The target is a DUF2190 domain-containing protein.

Target sequence: MQARYIQRGESIDFLPDRDIAAGEIVIRNGLIGVARIPVKKGTLGSLALSGVFDVTKPVRCAFSVGAAVYWDTVRQSAVTSGEVLLGLAAESSKLNDSHVRVILNSGGITINNNEATLNWQTIN

Starting binder sequence: SIDETVRGQMIQLANQYGVRSIAELEELYKEKADTIPNELADDPADKAELRAAVDKYYEKFRAALA

This is the structural model for those sequences.
């Protein structure tokens, strides 16, 4: 048997090496999840890997619906670019909003198959 | 910031639409120049600042295609 069904994968068990707060974004290498309830260090907890979450963001930072939402682990807020992709914005979030509604672990790989493609990331 | 917001949005859209030419960039700009400010702000001053940032990044993208 090459694969056996274990569970839906909407949440996974995890054993934290520190206390985890309710609503905390937990990053395990490339795996990103949210602890919906607090988990004590060394206790088996649950980490949500999907769902729509309101994520804190700074003022004067905004997202169109479908925009990629990244997480800044230092500032602990949503940002418009970065290395930790949370997912896509489920709704627009305006400059003065305090949160952005994110579809956790959504967002595809952008594949550019064109030979003359510019790297837009270099424009400042 | 507004500048970072618009830069990020313009980059994502250019990648998503596969923009490779000034003509394609102009079509993207035509569609998004008013949409972005109206979607992301209610205050007219913020809308104007967003629009200015869209215009700025449009010109930078255009120069990169030239």
């Amino acid at each position: 048997m090459q694969a056996r069904y274990i569970q839906r994968g909407e949440s996974i068990d995890f054993l934290p090496d520190r206390d985890i707060a309710a609503g905390e974004i937990v990053i395990r290498n490339g795996l990103i999840g949210v602890a919906r309830i607090p988990v004590k260090k060394g206790t088996l907890g649950s980490l949500a890997l999907s769902g729509v979450f309101d994520v804190t963001k700074p003022v004067r930072c905004a997202f169109s619906v479908g925009a990629a939402v990244y997480w800044d682990t230092v500032r602990q807020s949503a940002v418009t670019s970065g290395e930790v992709l949370l997912g896509l914005a489920a709704e627009s979030s305006k400059l003065n909003d305090s949160h952005v509604r994110v579809i956790l672990n959504s967002g595809g790989i952008t594949i550019n198959n064109n030979e003359a493609t510019l790297n837009w990331q270099t424009i400042n | 910031s507004i500048d970072e917001t618009v830069r990020g949005q313009m980059i994502q859209l250019a990648n998503q639409y596969g923009v490779r030419s000034i003509a394609e960039l102009e079509e993207l700009y035509k569609e998004k120049a008013d949409t972005i400010p109206n979607e992301l702000a209610d205050d007219p001053a913020d809308k104007a600042e967003l629009r200015a940032a869209v215009d700025k990044y449009y010109e930078k993208f255009r120069a990169a295609l030239a």

Every structure and binding outcome here is a computed prediction, not a measurement.

## Mutant 1

Problem: In binder helix 1, T5 hydrogen-bonds to the backbone of target A62, and R7 to target Q121, I123 and N124. Binder loop residue V19 rests on target W120. Do T5K, R7V and V19Y make this binder stickier?

Solution: No, it is predicted to be far less sticky, and the starting design remains the running best. The mutant cannot be placed reliably on the target. Valine cannot make arginine's side-chain hydrogen bonds, a plausible cost, though any of the replacements could be responsible.

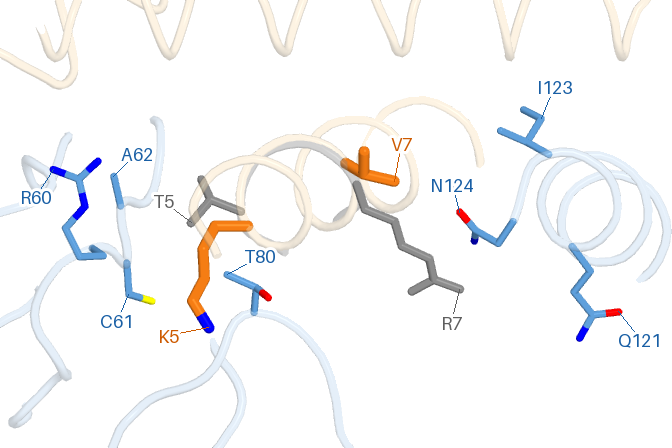
T5K and R7V near target A62, Q121, I123 and N124, with old side chains gray, new ones orange and target residues blue. Throughout, dashed lines are the polar contacts of just the one model drawn; the text counts only contacts that most of the models share.

## Mutant 2

Problem: E39, in binder helix 2, hydrogen-bonds to target S64 and V65. In helix 3, D46 forms a salt bridge with target R60, and L65 lies against target L118 and W120. Is the E39A, D46E, L65N mutant expected to bind less well than the running best?

Solution: Yes, weaker binding is predicted, and the mutant is dropped. Its position on the target is uncertain. Polar asparagine may suit the hydrophobic patch poorly, and the longer glutamate may misalign the salt bridge.

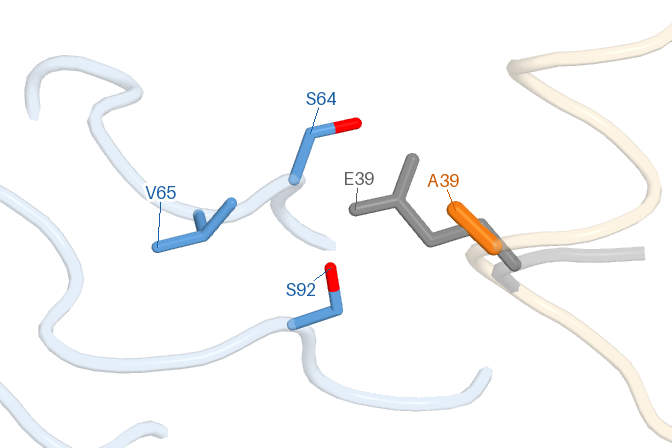
E39A beside target S64, V65 and S92.

## Mutant 3

Problem: G8, in binder helix 1, has no stable contact, while Y57 in helix 3 leans on target I123. How should the G8Q, Y57W mutant rank against the running best?

Solution: About level in predicted binding, so it is not kept. Q8 meets target T80 and hydrogen-bonds to target Q121, while W57 lies against target N124. Losses elsewhere, including the salt bridge from D46 to target R60, may offset these gains.

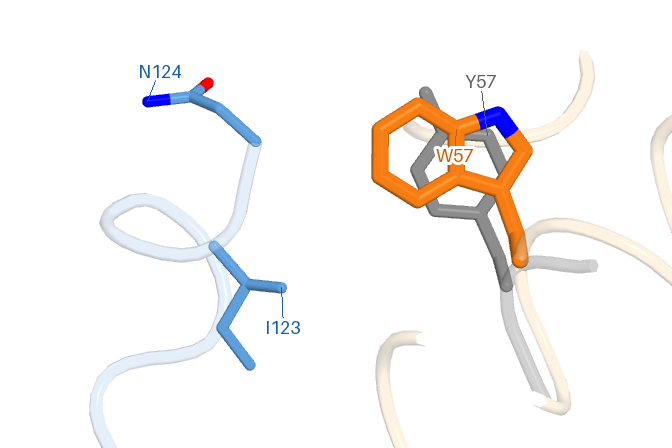
Y57W beside target I123 and N124.

## Mutant 4

Problem: In binder helix 3, D46 pairs with target R60 and touches target L95, while A64 grazes target L118, W120 and I123. How would you describe the impact of D46F and A64G on binding?

Solution: Strongly negative, by prediction, so the running best stands. No dependable bound structure emerges. Phenylalanine cannot form a salt bridge, and glycine tends to loosen a helix, so either could contribute.

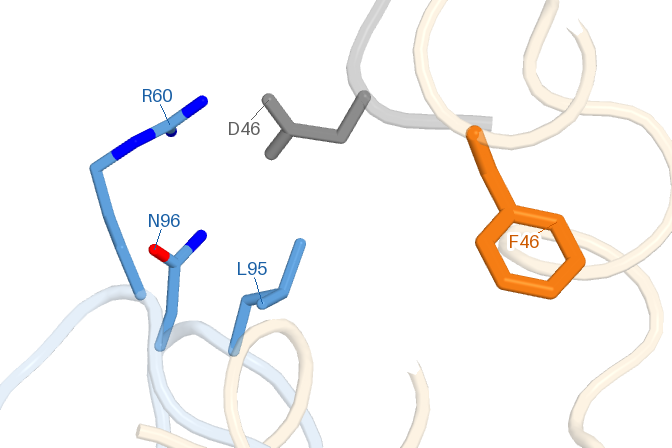
D46F, overlaid on the earlier design's pose, near target R60, L95 and N96.

## Mutant 5

Problem: In binder helix 2, I36 makes no lasting contact, while E39 hydrogen-bonds to target S64 and V65 and touches target S92. Would the I36F, E39D mutant be preferred over the running best?

Solution: Yes, it is predicted to bind better and becomes the running best. F36 only brushes target S64, and D39 skims target S92 and K94. However, binder Q9 gains hydrogen bonds to the backbone of target A62 and S64, plus contact with target A67. Perhaps the shorter aspartate leaves room for Q9, though neither replacement is tested alone.

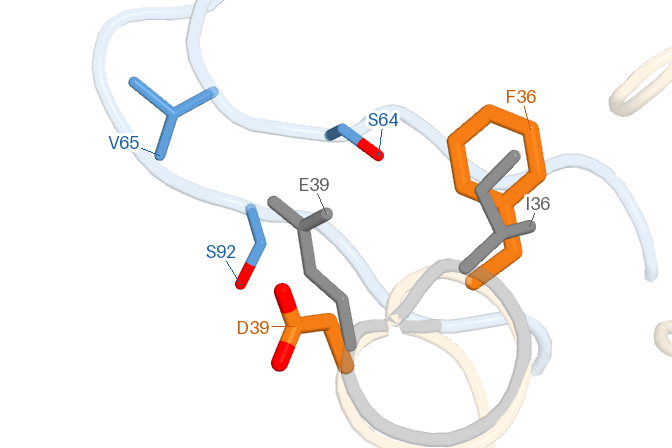
E39D and I36F near target S64, V65 and S92.

## Mutant 6

Problem: In binder helix 1, Q9 hydrogen-bonds to target A62 and S64, Q12 to the backbone of target G66 and A68, and A14 touches target W120. Do Q9N, Q12S and A14V make this binder stickier?

Solution: Yes, it is predicted to be stickier, and all three carry forward. N9 keeps the hydrogen bonds and meets target F63, S12 still bonds to target A68, and V14 sits against target W120. Binder Q16 takes over the bond to target G66. Shorter polar side chains may let the helix fit the target backbone more snugly, while valine offers the tryptophan more nonpolar surface.

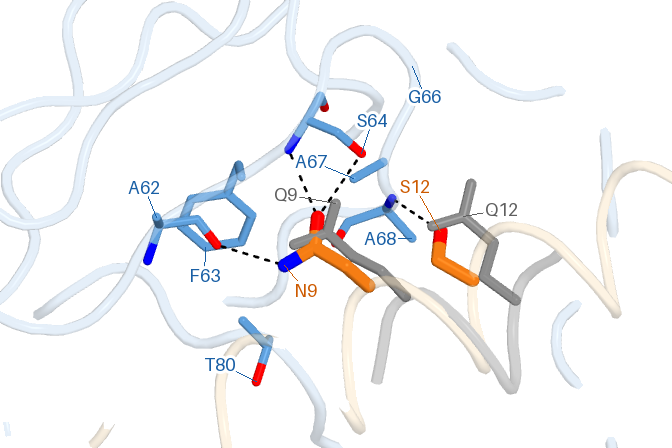
Q9N and Q12S near target A62, F63, S64, G66, A67 and A68.

## Mutant 7

Problem: N15, in binder helix 1, grazes target I109, W120 and Q121. L40, in helix 2, covers target A62, F63 and S64 and shares a backbone hydrogen bond with target L95. Is the N15L, L40Y mutant expected to bind less well than the running best?

Solution: No, comparable binding is predicted, and neither replacement is adopted. L15 reaches target W120. Y40 preserves leucine's contacts and hydrogen-bonds to target S64, but binder N9 loses its bond to that serine's side chain, so the exchange may bring no net gain.

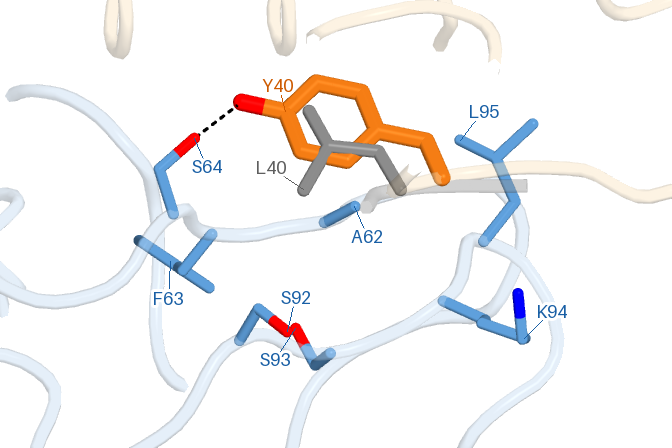
L40Y among target A62, F63, S64 and L95.

## Mutant 8

Problem: I2, in binder helix 1, nestles against target R60 and L95. F36 in helix 2 brushes target S64, and loop residue A41 skims target K94 and L95. How should the I2W, F36R, A41H mutant rank against the running best?

Solution: Far below it in predicted binding, so it is discarded. With no trustworthy placement, the cause is unclear. Tryptophan may be too bulky here, or the added positive charge may be unwelcome on a target face bearing R60 and K94.

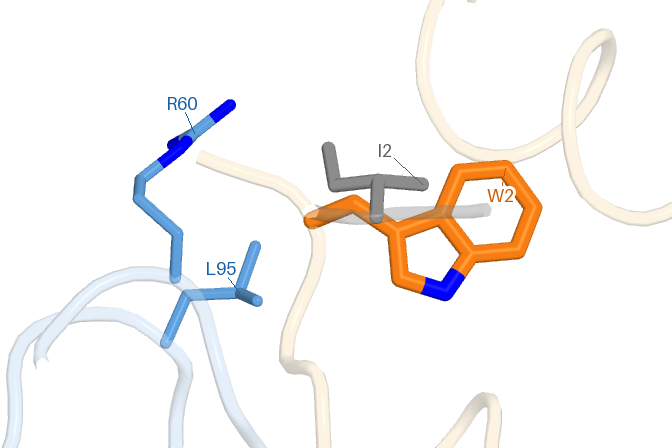
I2W, overlaid on the earlier design's pose, beside target R60 and L95.

## Mutant 9

Problem: In binder helix 1, T5 hydrogen-bonds to the backbone of target R60 and A62, and G8 scarcely reaches target T80. How would you describe the impact of T5V and G8Q on binding?

Solution: Positive, by prediction, making this the running best. V5 gives up the hydrogen bonds but stays against target A62. Q8 lies along target T80 and S81 and hydrogen-bonds to target Q121, plausibly filling space that glycine leaves empty. G8Q brings no predicted gain in mutant 3, so any benefit may depend on V5 or the other differences between those designs.

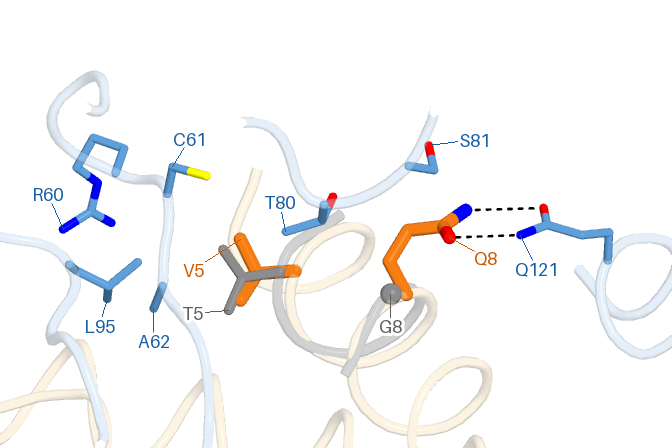
T5V and G8Q near target R60, A62, T80, S81 and Q121.

## Mutant 10

Problem: N15, in binder helix 1, lightly touches target W120, and Y57 in helix 3 now rests on target N124. Would the N15L, Y57W mutant be preferred over the running best?

Solution: No, neither is predicted to bind better, so nothing changes. L15 meets target W120, and W57 spans target I123 and N124, while binder K60 loses contact with target I123. The larger ring may simply take over surface that is already covered.

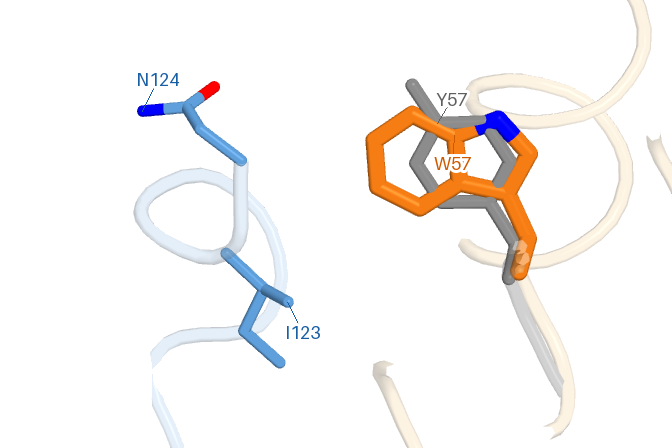
Y57W next to target I123 and N124.

## Mutant 11

Problem: L13, in binder helix 1, skims target S64 through A67. K32 in helix 2 grazes target V65, and A64 in helix 3 brushes target L118 and I123. Do L13D, K32E and A64K make this binder stickier?

Solution: No, it is predicted to be much less sticky and is set aside. D13 retains only a faint contact with target S64, and E32 has no stable partner. K64 reaches target W120, I123 and the backbone of target N119, while binder L65 loses target L118. One possible cost is placing acidic groups near nonpolar target V65; losing leucine may also destabilize the binder's fold.

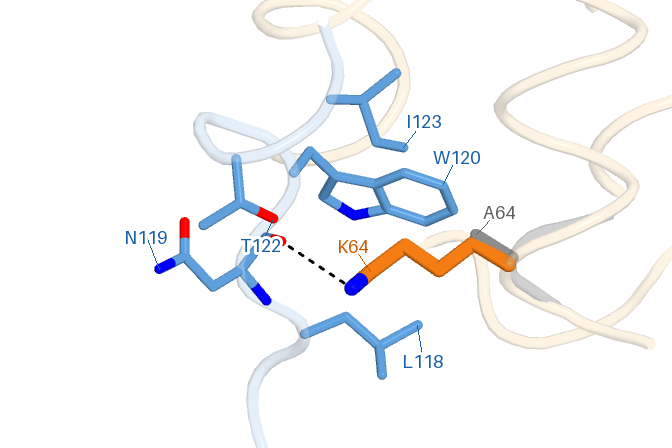
A64K among target L118, N119, W120 and I123.

## Mutant 12

Problem: Binder loop residue A41 sits at the edge of target K94 and L95, while L65 in helix 3 presses against target L118 and W120. Is the A41L, L65T mutant expected to bind less well than the running best?

Solution: Yes, far weaker binding is predicted, and neither replacement is kept. The bound arrangement is unresolved. As in mutant 2, a polar residue replaces L65, suggesting that this patch needs leucine's hydrophobic bulk, although crowding by L41 is also possible.

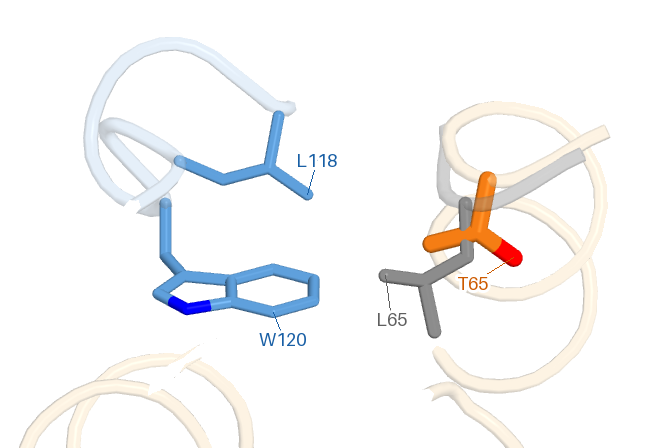
L65T, overlaid on the earlier design's pose, beside target L118 and W120.

## Mutant 13

Problem: N9, in binder helix 1, hydrogen-bonds to the backbone of target A62 and S64 and touches target F63. D46, in helix 3, pairs with target R60. How should the N9M, D46F mutant rank against the running best?

Solution: Far below it in predicted binding, so the running best holds. No reliable complex is obtained. Both replacements remove polar groups, probably leaving the target's backbone and arginine without partners. D46F also appears in mutant 4, making it a suspect, though it is never tested alone.

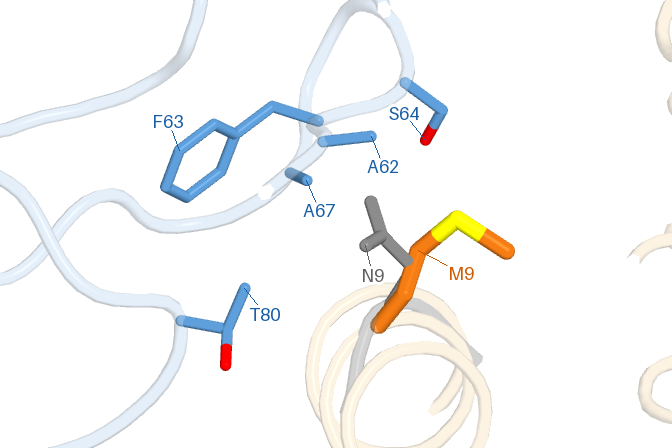
N9M, overlaid on the earlier design's pose, near target A62, F63 and S64.

## Mutant 14

Problem: F36, in binder helix 2, now rests on target S64, while A64 in helix 3 grazes target L118 and I123. How would you describe the impact of F36I and A64K on binding?

Solution: Negligible, by prediction, and neither carries forward. I36 only brushes target S64. K64 contacts target L118, W120 and I123 and bonds to the backbone of target N119, but binder L65 again loses target L118. Lysine seems tolerated here, which points to L13D or K32E as the trouble in mutant 11.

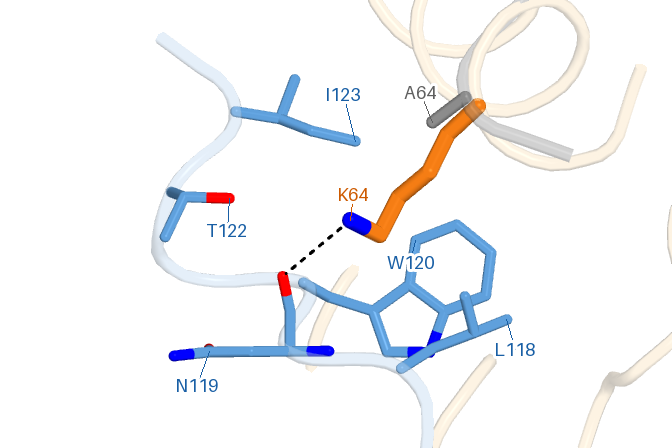
A64K beside target L118, N119, W120 and I123.

## Mutant 15

Problem: S12, in binder helix 1, touches target A67 and bonds to the backbone of target A68. Loop residue V19 meets target W120, and K60 in helix 3 lies along target I123 and N124, hydrogen-bonding to the latter. Would the S12G, V19P, K60A mutant be preferred over the running best?

Solution: No, the running best is predicted to bind far better and stays. G12 has no stable contact, while P19 and A60 hardly reach the former partners. Thinning several parts of the interface at once probably explains the drop.

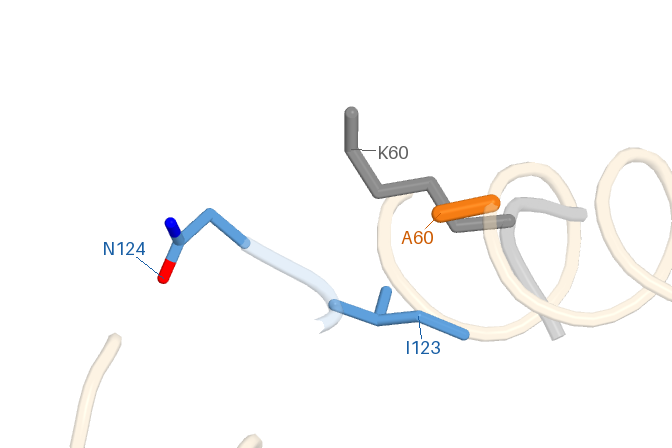
K60A beside target I123 and N124.

## Mutant 16

Problem: F36, in binder helix 2, contacts target S64, and Y57 in helix 3 contacts target N124. Do F36Y and Y57V make this binder stickier?

Solution: No, it is predicted to be about equally sticky and is not retained. Y36 sits on target S64 as phenylalanine does. V57 loses steady contact, while binder A64 gains target I123. An aromatic ring at binder position 57 therefore appears dispensable.

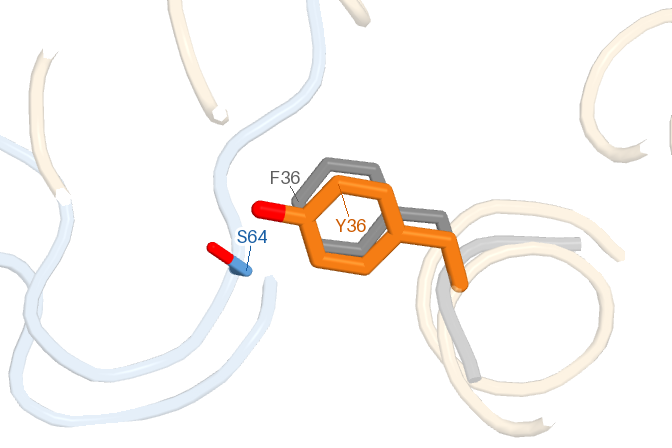
F36Y beside target S64.

## Mutant 17

Problem: In binder helix 3, Y57 leans on target N124, and L65 on target L118 and W120. Is the Y57K, L65V mutant expected to bind less well than the running best?

Solution: Yes, much weaker binding is predicted, and the mutant is dropped. K57 hydrogen-bonds to the backbone of target N124, and V65 keeps leucine's partners. Binder Q8 loses its bond to target Q121, and binder K60 leaves target I123. These contacts do not readily explain so large a fall. Valine may fill the patch less well, or K57 may repel neighboring binder K60.

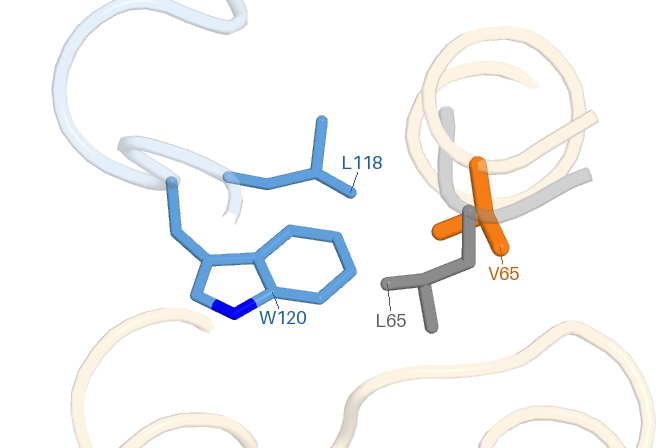
L65V beside target L118 and W120.

## The overall best

Mutant 9 is the overall best, with far better predicted binding than the start and a confidently modelled interface. It carries T5V, G8Q, Q9N, Q12S, A14V, I36F and E39D.

Final binder sequence: SIDEVVRQNMISLVNQYGVRSIAELEELYKEKADTFPNDLADDPADKAELRAAVDKYYEKFRAALA

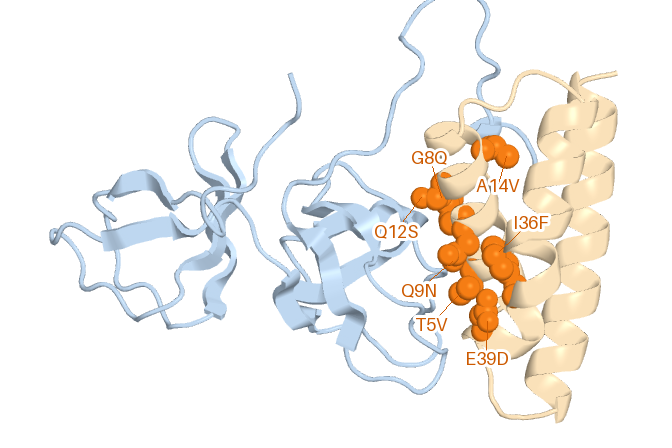
The final complex, with the target pale blue, the binder pale orange and side chains that differ from the start as orange spheres.

## What this target wants

The predictions favor hydrophobic side chains around target W120, L118 and I123, supplied by binder I11, V14, V19, F61 and L65. Binder I2, V5 and L40 cover another patch at target A62, F63 and L95.

They also favor compact polar residues, binder N9 and S12, against the backbone of target A62, S64 and A68. Longer side chains, binder R7, Q8 and K60, hydrogen-bond to the target stretch from Q121 to N124. Acidic binder D42 and D46 pair with target K94 and R60, respectively.

Binder positions 15, 36 and 40 tolerate the hydrophobic or aromatic alternatives tried, and position 57 accepts tryptophan or valine, but extra contacts alone do not ensure better predicted binding. Because the replacements come in groups, the warnings are inferences: avoid shrinking L65 or making it polar, removing the charge of D46, adding acids at binder positions 13 and 32, or stripping side chains that hydrogen-bond to the target backbone from positions 7, 9, 12 and 60.